# Fitting a nanobody to a Cohnella DUF2087 protein

This site on a DUF2087 domain-containing protein from Cohnella mixes acidic, basic and nonpolar side chains across helices and loops. A binder has to cover the greasy patches without stripping water from charged groups and leaving them unpaired.

Target sequence: MNKFEERFPVTDRERSDLIQRFFPKGPDGPLSHIPKKEKRKLVVLRHLADTFEPGKRYTEKEVNEALKARFEDHATLRRNLIDYRFMDREPNGSHYWLRTTDAAERGEPERG

Starting nanobody (VHH): QVQLQESGGGLVQPGGSLRLSCAASGSISSLNTMGWYRQDPGKGRELVALITKREYAFYAGSVKGRFTISRDNAKNTVYLEMSSLKPEDTAVYYCNARRIRVGAGDLDFWGQGTQVTVSS

Predicted complex (target, then binder):
């Protein structure tokens, strides 16, 4: 759970109901629309983010193709996944990956 | 290299109940969504119920309130509790497991099916 999700707690039943509402043809099918309310948007974005594998790097083309299968405005979905910290990318946009923890976002420096 | 084994099908009277089970084996670590589809002869497969790895359940409208899907992630087994069965629920029920791989395409794995017949 990332820092945005912590602000909007959601029960498992509520999450399941929201995902079924916004993915009416099944959890792996098309998104009906991008929710306007932030709580609902975060549920949708987490669900979409779960289709990416932890530790794997993707090109922008691969991300776009995966998101185009879900919604025609894939650019907005891709931007939201980055802005809400479900995914990260290189500054030049060459590669994207799933964020797996929110602890580093709280300002702790990580040195390799 | 994923194998799905269904069980629990059979003949039941209208209003009756059945429980279907599907156990996954093989290279199962990357499986995500599992569930059930059903098929009449000569038609495509119809979604019945799906459950995600996070255990969020999804139902077709025709079965919502009558069927309950669940999964045991430790056993990689999905269950379908069917109650208040109607003749229109008669079909071959297929277990499905989906592996989602962005960049390499998604894969579906299917069981061989189990017959459910609802008849007087």
């Amino acid at each position: 759970m990332n820092k945005f999700e912590e602000r909007f707690p959601v029960t498992d039943r509520e999450r399941s109901d929201l995902i079924q509402r916004f993915f009416p043809k099944g959890p792996d099918g098309p998104l009906s629309h991008i929710p306007k309310k932030e709580k609902r948007k975060l549920v949708v974005l987490r669900h979409l983010a779960d289709t990416f594998e932890p530790g794997k790097r993707y090109t922008e083309k691969e991300v776009n193709e995966a998101l185009k299968a879900r919604f025609e405005d894939h650019a907005t979905l891709r931007r939201n996944l980055i802005d809400y910290r479900f995914m990260d990318r290189e500054p030049n946009g060459s590669h994207y990956w799933l964020r797996t923890t929110d602890a580093a976002e709280r300002g702790e420096p990580e040195r390799g | 290299q994923v194998q799905l084994q269904e069980s629990g099908g059979g003949l039941v009277q209208p209003g009756g109940s059945l429980r279907l089970s599907c156990a996954a084996s093989g290279s199962i670590s990357s499986l995500n969504t599992m569930g059930w589809y059903r098929q009449d002869p000569g038609k495509g497969r119809e979604l019945v119920a799906l459950i995600t790895k996070r255990e969020y359940a999804f139902y077709a409208g025709s079965v919502k309130g009558r069927f309950t899907i669940s999964r045991d992630n430790a056993k990689n087994t999905v269950y379908l509790e069917m109650s208040s069965l109607k003749p229109e629920d008669t079909a071959v029920y297929y277990c499905n497991a989906r592996r989602i791989r962005v960049g390499a395409g998604d894969l579906d794995f299917w069981g061989q099916g189990t017959q459910v017949t609802v008849s007087s």

Numbering is sequential along each chain, not by an antibody scheme. Initially, the binder's CDR2 lies against the target helix carrying R15 and I19 and the loop around target P27. CDR1 reaches target D28, while CDR3 extends to a patch around target F52 and Y58. All structures here are computed, and every gain, loss or tie is an estimate rather than a measurement. Each mutant is built on the baseline, meaning the best design so far, and compared with it.

## 1. S30G and Y56E

Binder S30 has no steady contact, while Y56 rests on target D12, R15, S16 and I19 and hydrogen-bonds to that arginine. Checked in silico, the pair looks like a major upgrade and becomes the baseline.

E56 forms a salt bridge with target R15 and still touches S16 and I19. The backbones of binder R54 and A57 gain hydrogen bonds to target R15 and Q20, respectively. Charge pairing is a plausible reason, though G30 could contribute without touching the target.

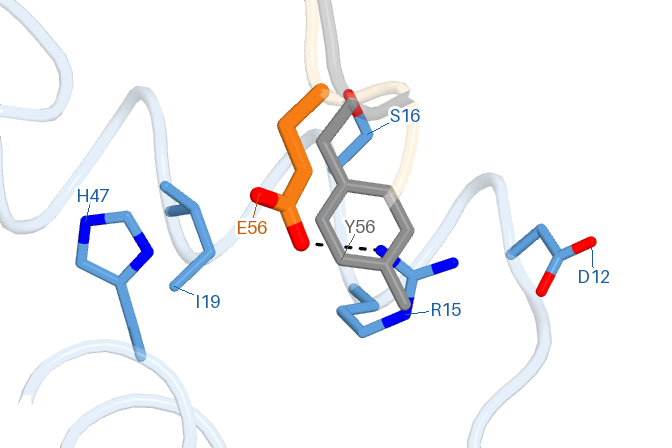
Y56E, with the old side chain gray, the new one orange, and target residues including R15, S16 and I19 blue. Only one of the repeated predictions is pictured each time, with dashes for its possible hydrogen bonds; the text follows the consensus of the predictions, so the two can differ.

## 2. F58Y and V102M

Binder F58 covers target I19, Q20, G26 and P27; V102 sits against target T51, F52, Y58, E62 and A66. The predicted effect on binding is strongly negative.

No reliable pose emerges. The added hydroxyl or the longer methionine might fit poorly, but neither can be singled out.

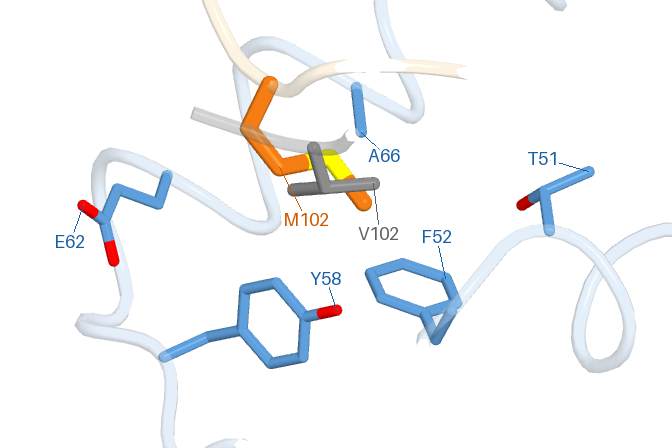
V102M among target T51, F52, Y58, E62 and A66.

## 3. A57P

Binder A57, in CDR2, hydrogen-bonds through its backbone to target Q20. The computed effect of proline comes out favorable, so it joins the baseline.

The same bond persists, so contacts do not explain the gain. Proline restricts backbone rotation and may hold the loop in a useful shape.

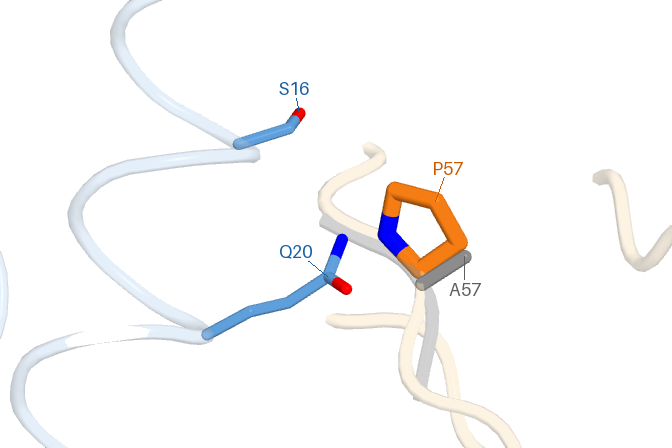
A57P beside target S16 and Q20.

## 4. I100Q and V102T

In CDR3, I100 touches target T51, and V102 meets target F52, Y58, E62 and A66. With these changes, the modelled association seems to deteriorate sharply.

Q100 keeps its contact and adds a hydrogen bond to target D28, while T102 loses target E62. Threonine is shaped like valine, but burying its hydroxyl against aromatic rings may be costly. Glutamine could share the blame.

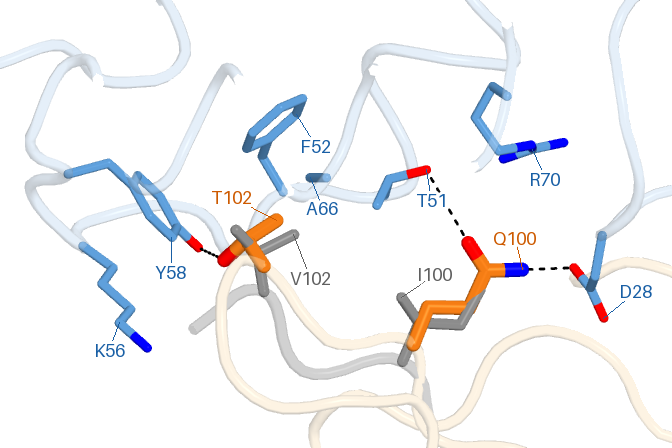
V102T and I100Q with target D28, T51, F52, Y58 and A66.

## 5. P57Q and R98E

The backbone of binder P57 bonds to target Q20, and R98 forms a salt bridge with target D28. Following these changes, the complex is predicted to be far less stable.

The binder cannot be placed with confidence. Glutamate probably repels the target aspartate, and losing proline may loosen CDR2.

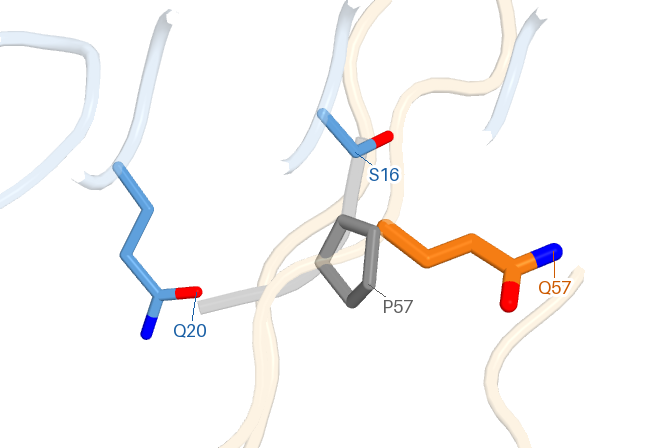
P57Q near target S16 and Q20.

## 6. E56Y and F58W

Binder E56 pairs with target R15, while F58 now lies on target P24, G26 and P27. This variant is expected to bind about equally, and the baseline stays.

Y56 trades the salt bridge for a hydrogen bond. W58 adds target Q20 and K25 and hydrogen-bonds to the backbone of target F23. A gain at one position may be cancelling a loss at the other.

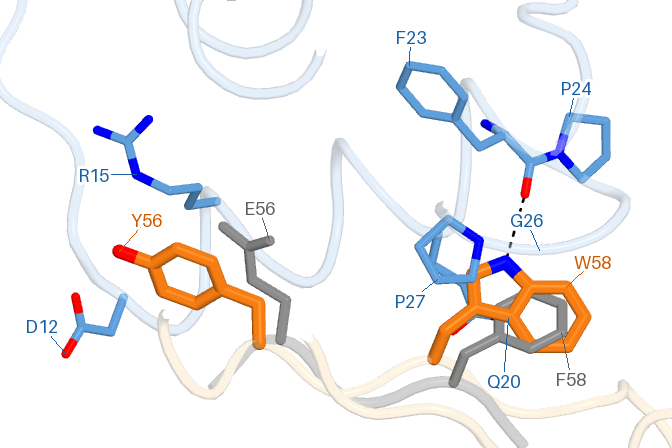
F58W and E56Y with target R15, Q20, F23, P24 and P27.

## 7. F58W and R98H

Binder F58 again starts on target P24, G26 and P27, with R98 paired to target D28. In silico, this looks like an upgrade, and both changes are carried forward.

W58 repeats its wider coverage and its bond to the target F23 backbone, plausibly helping through a larger ring with an NH donor. H98 rests against target D28 without a salt bridge. Binder N32 gains a bond to the target D50 backbone, and T33 settles against target P27 and D28. Either change could contribute.

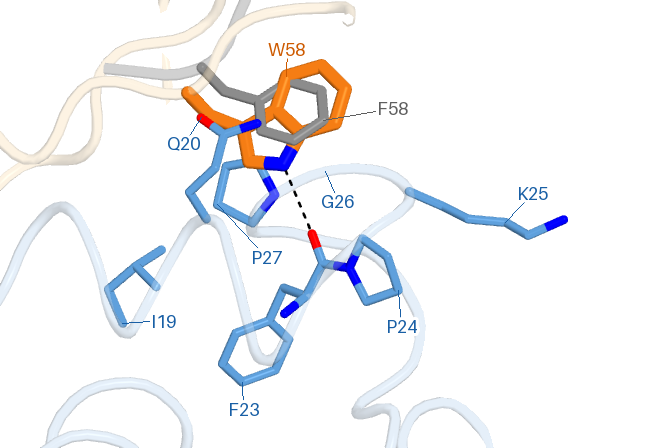
F58W against target Q20 and the loop from F23 to P27.

## 8. E56Y

Binder E56 touches target R15, S16 and I19, with a salt bridge to the arginine. The computed effect of restoring tyrosine alone is unfavorable.

Y56 reaches target D12 but offers R15 only a neutral hydrogen bond, and binder N32 and R54 each lose a hydrogen bond. This supports the value of the charge pair and suggests that tryptophan offsets a tyrosine penalty in mutant 6.

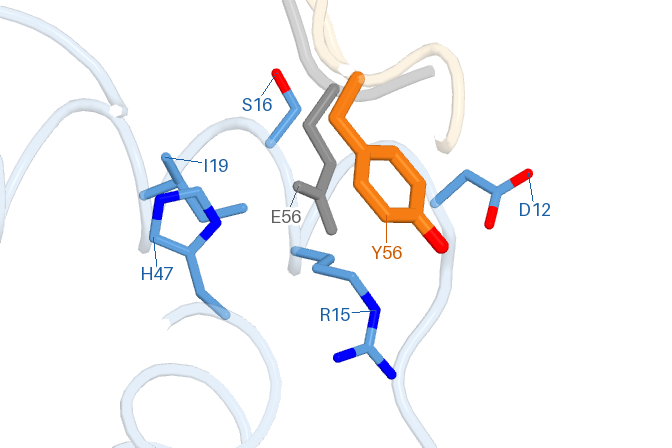
E56Y beside target D12, R15, S16 and I19.

## 9. T33V and K53H

Binder T33 touches target P27 and hydrogen-bonds to D28; K53 leans on target D50. With both replaced, the association seems much weaker in the model.

V33 and H53 keep those neighbors, but valine cannot make the hydrogen bond. Depriving target D28 of a hydroxyl partner is a likely cost, though histidine may also hurt.

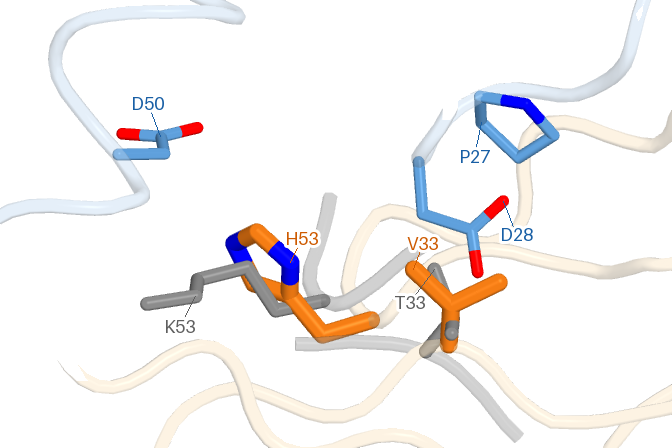
T33V and K53H with target P27, D28 and D50.

## 10. T33Y and P57S

Binder T33 bonds to target D28, and P57 now rests on target S16. After these changes, the computed complex is much less stable.

Y33 bonds to the target P27 backbone instead, the S57 backbone bonds to target S16, and binder R99 loses its salt bridge to target E53. New hydrogen bonds apparently cannot make up for a bulkier CDR1 residue, a more flexible CDR2, or both.

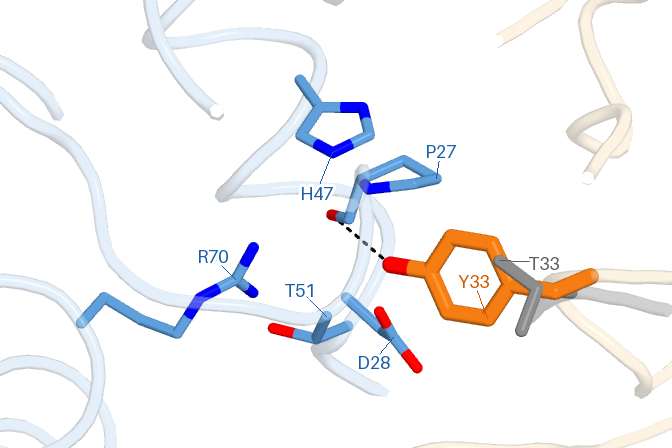
T33Y with target P27, D28, H47, T51 and R70.

## 11. I100T and V102A

Binder I100 only grazes the target, whereas V102 covers target T51, F52, Y58, E62 and A66. This variant is predicted to bind worse.

T100 touches target T51, and A102 retains only target F52 and Y58. Alanine probably underfills the patch, although its effect is not isolated.

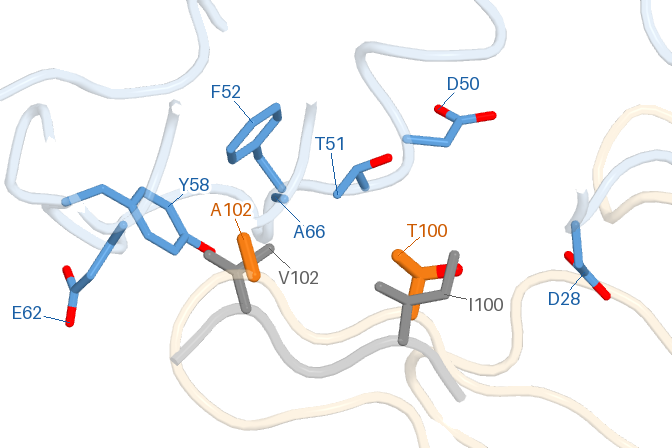
V102A and I100T with target T51, F52, Y58, E62 and A66.

## 12. K53Y and V102I

Binder K53 contacts target D50, and V102 occupies the patch around target F52. Checked computationally, the pair looks like a large downgrade.

Y53 hydrogen-bonds to target D50, while I102 keeps valine's neighbors and adds a backbone bond to target K56. However, binder N32 and R54 lose hydrogen bonds, and E56 leaves target I19. Extra bulk may shift the surrounding interface.

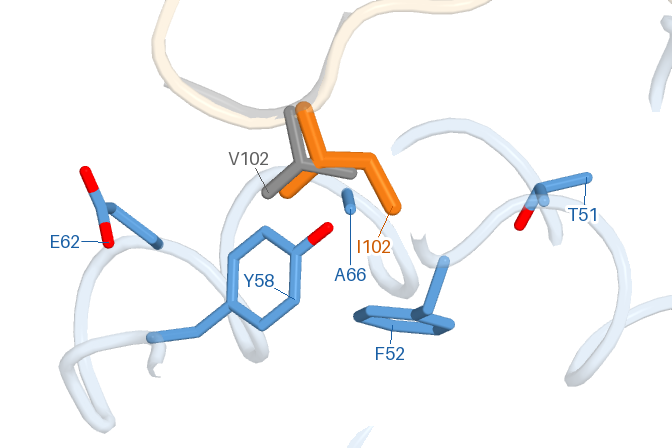
V102I among target T51, F52, Y58, E62 and A66.

## 13. H98Y and G103D

Binder H98 lies against target D28, and G103 just brushes target E62. The modelled effect on binding is heavily negative.

There is no dependable pose to inspect. Aspartate may repel the target glutamate, or tyrosine may crowd its neighbors.

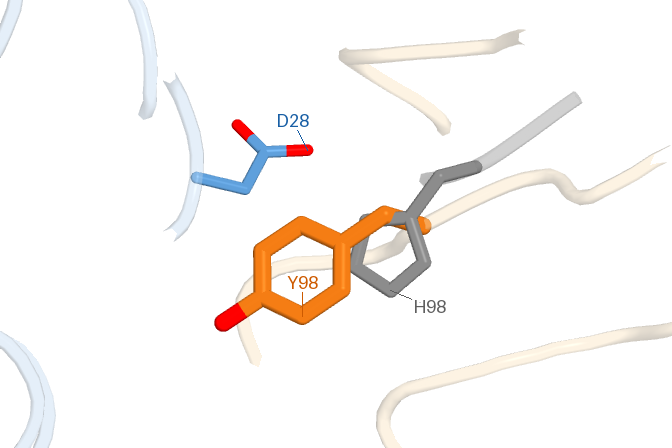
H98Y next to target D28.

## 14. R54E and Y59H

Binder R54 forms a salt bridge with target D50, sits close to the like-charged target R46, and bonds through its backbone to target R15. The binder Y59 backbone bonds to target Q20. The prediction for this pair is highly unfavorable.

No convincing arrangement results. Charge reversal could relieve repulsion from target R46, but it would also set an acid against D50, which may matter more. The role of H59 is unresolved.

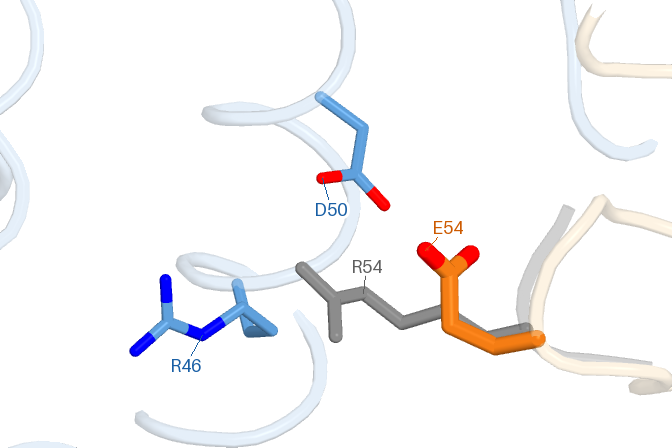
R54E laid onto the earlier design's pose, with target R46 and D50.

## 15. N32I

Binder N32, in CDR1, hydrogen-bonds to the target D50 backbone. With isoleucine there, the predicted association deteriorates severely.

The pose becomes uncertain, and this change alone is responsible. A branched hydrocarbon probably cannot replace an amide facing polar backbone atoms.

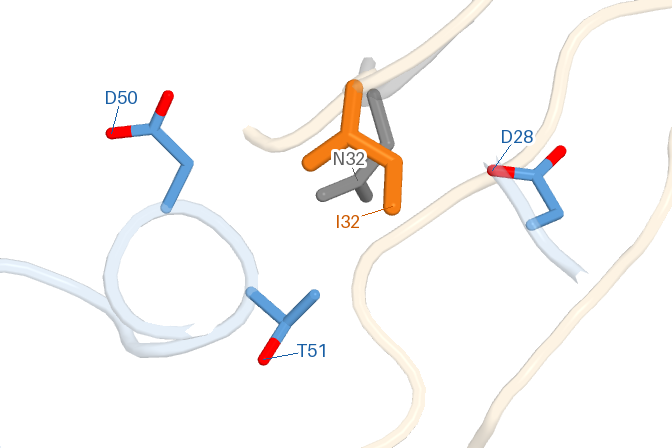
N32I near target D28, D50 and T51.

## 16. E56Y and W58Y

Binder E56 pairs with target R15, and W58 bonds to the target F23 backbone. With tyrosine at both positions, the modelled complex is far less stable.

Y56 again lacks the salt bridge. Binder Y58 bonds to the target P24 backbone instead and loses K25, while CDR1 contacts thin out. The drop exceeds that for E56Y alone, suggesting that tryptophan suits this loop better.

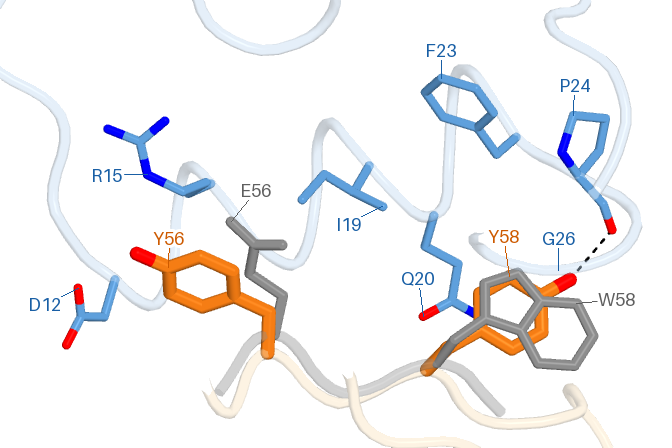
W58Y and E56Y with target R15, Q20, F23, P24 and G26.

## 17. T33K

Binder T33 nestles against target P27 and D28, hydrogen-bonding to the latter. The lysine variant is expected to bind much worse.

It yields no trustworthy pose. Although its charge complements aspartate, lysine is probably too long for this spot.

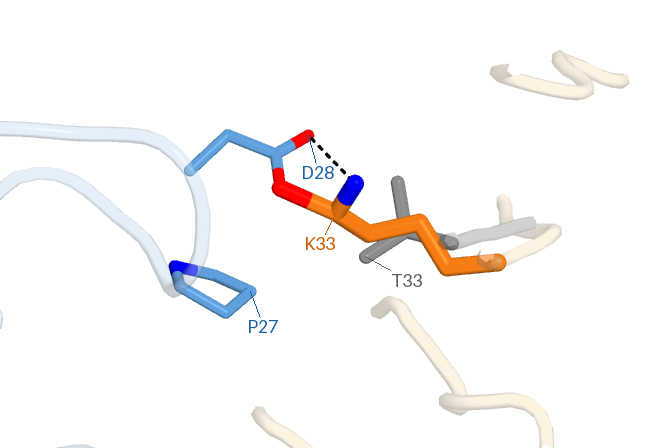
T33K beside target P27 and D28.

## The best design and what the target wants

Mutant 7 is the overall best, carrying S30G, Y56E, A57P, F58W and R98H. It has a confidently modelled interface and is predicted to bind far better than the start.

Final sequence: QVQLQESGGGLVQPGGSLRLSCAASGSISGLNTMGWYRQDPGKGRELVALITKREEPWYAGSVKGRFTISRDNAKNTVYLEMSSLKPEDTAVYYCNAHRIRVGAGDLDFWGQGTQVTVSS

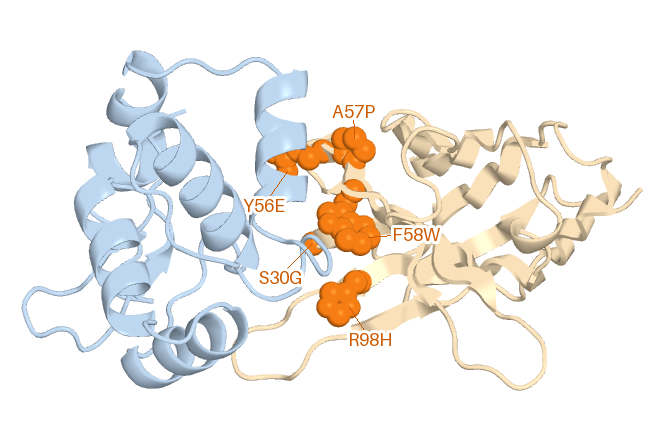
The final complex, with the target pale blue, the binder pale orange, and side chains that differ from the start as orange spheres.

In the binder's CDR2, the predictions favor glutamate at 56 facing target R15 and a rigid proline at 57, both supported by single changes. They also favor tryptophan at 58, whose broad ring covers the target loop and bonds to its backbone. Keeping R54 opposite target D50 looks sensible, though that evidence comes from a paired change.

In CDR1, they favor compact polar residues: N32 for the target D50 backbone and T33 for target D28. In CDR3, H98 is compatible with target D28, and valine at 102 suits the patch around target F52 and Y58. Every mutant replacing that valine fares worse, though each carries a second change.

The predictions argue against acids near target D28, D50 or E62, against bulk at binder position 33, and against replacing CDR1's hydrogen-bonding groups with hydrocarbons. They also caution against trusting a new hydrogen bond when it comes at the expense of the surrounding fit.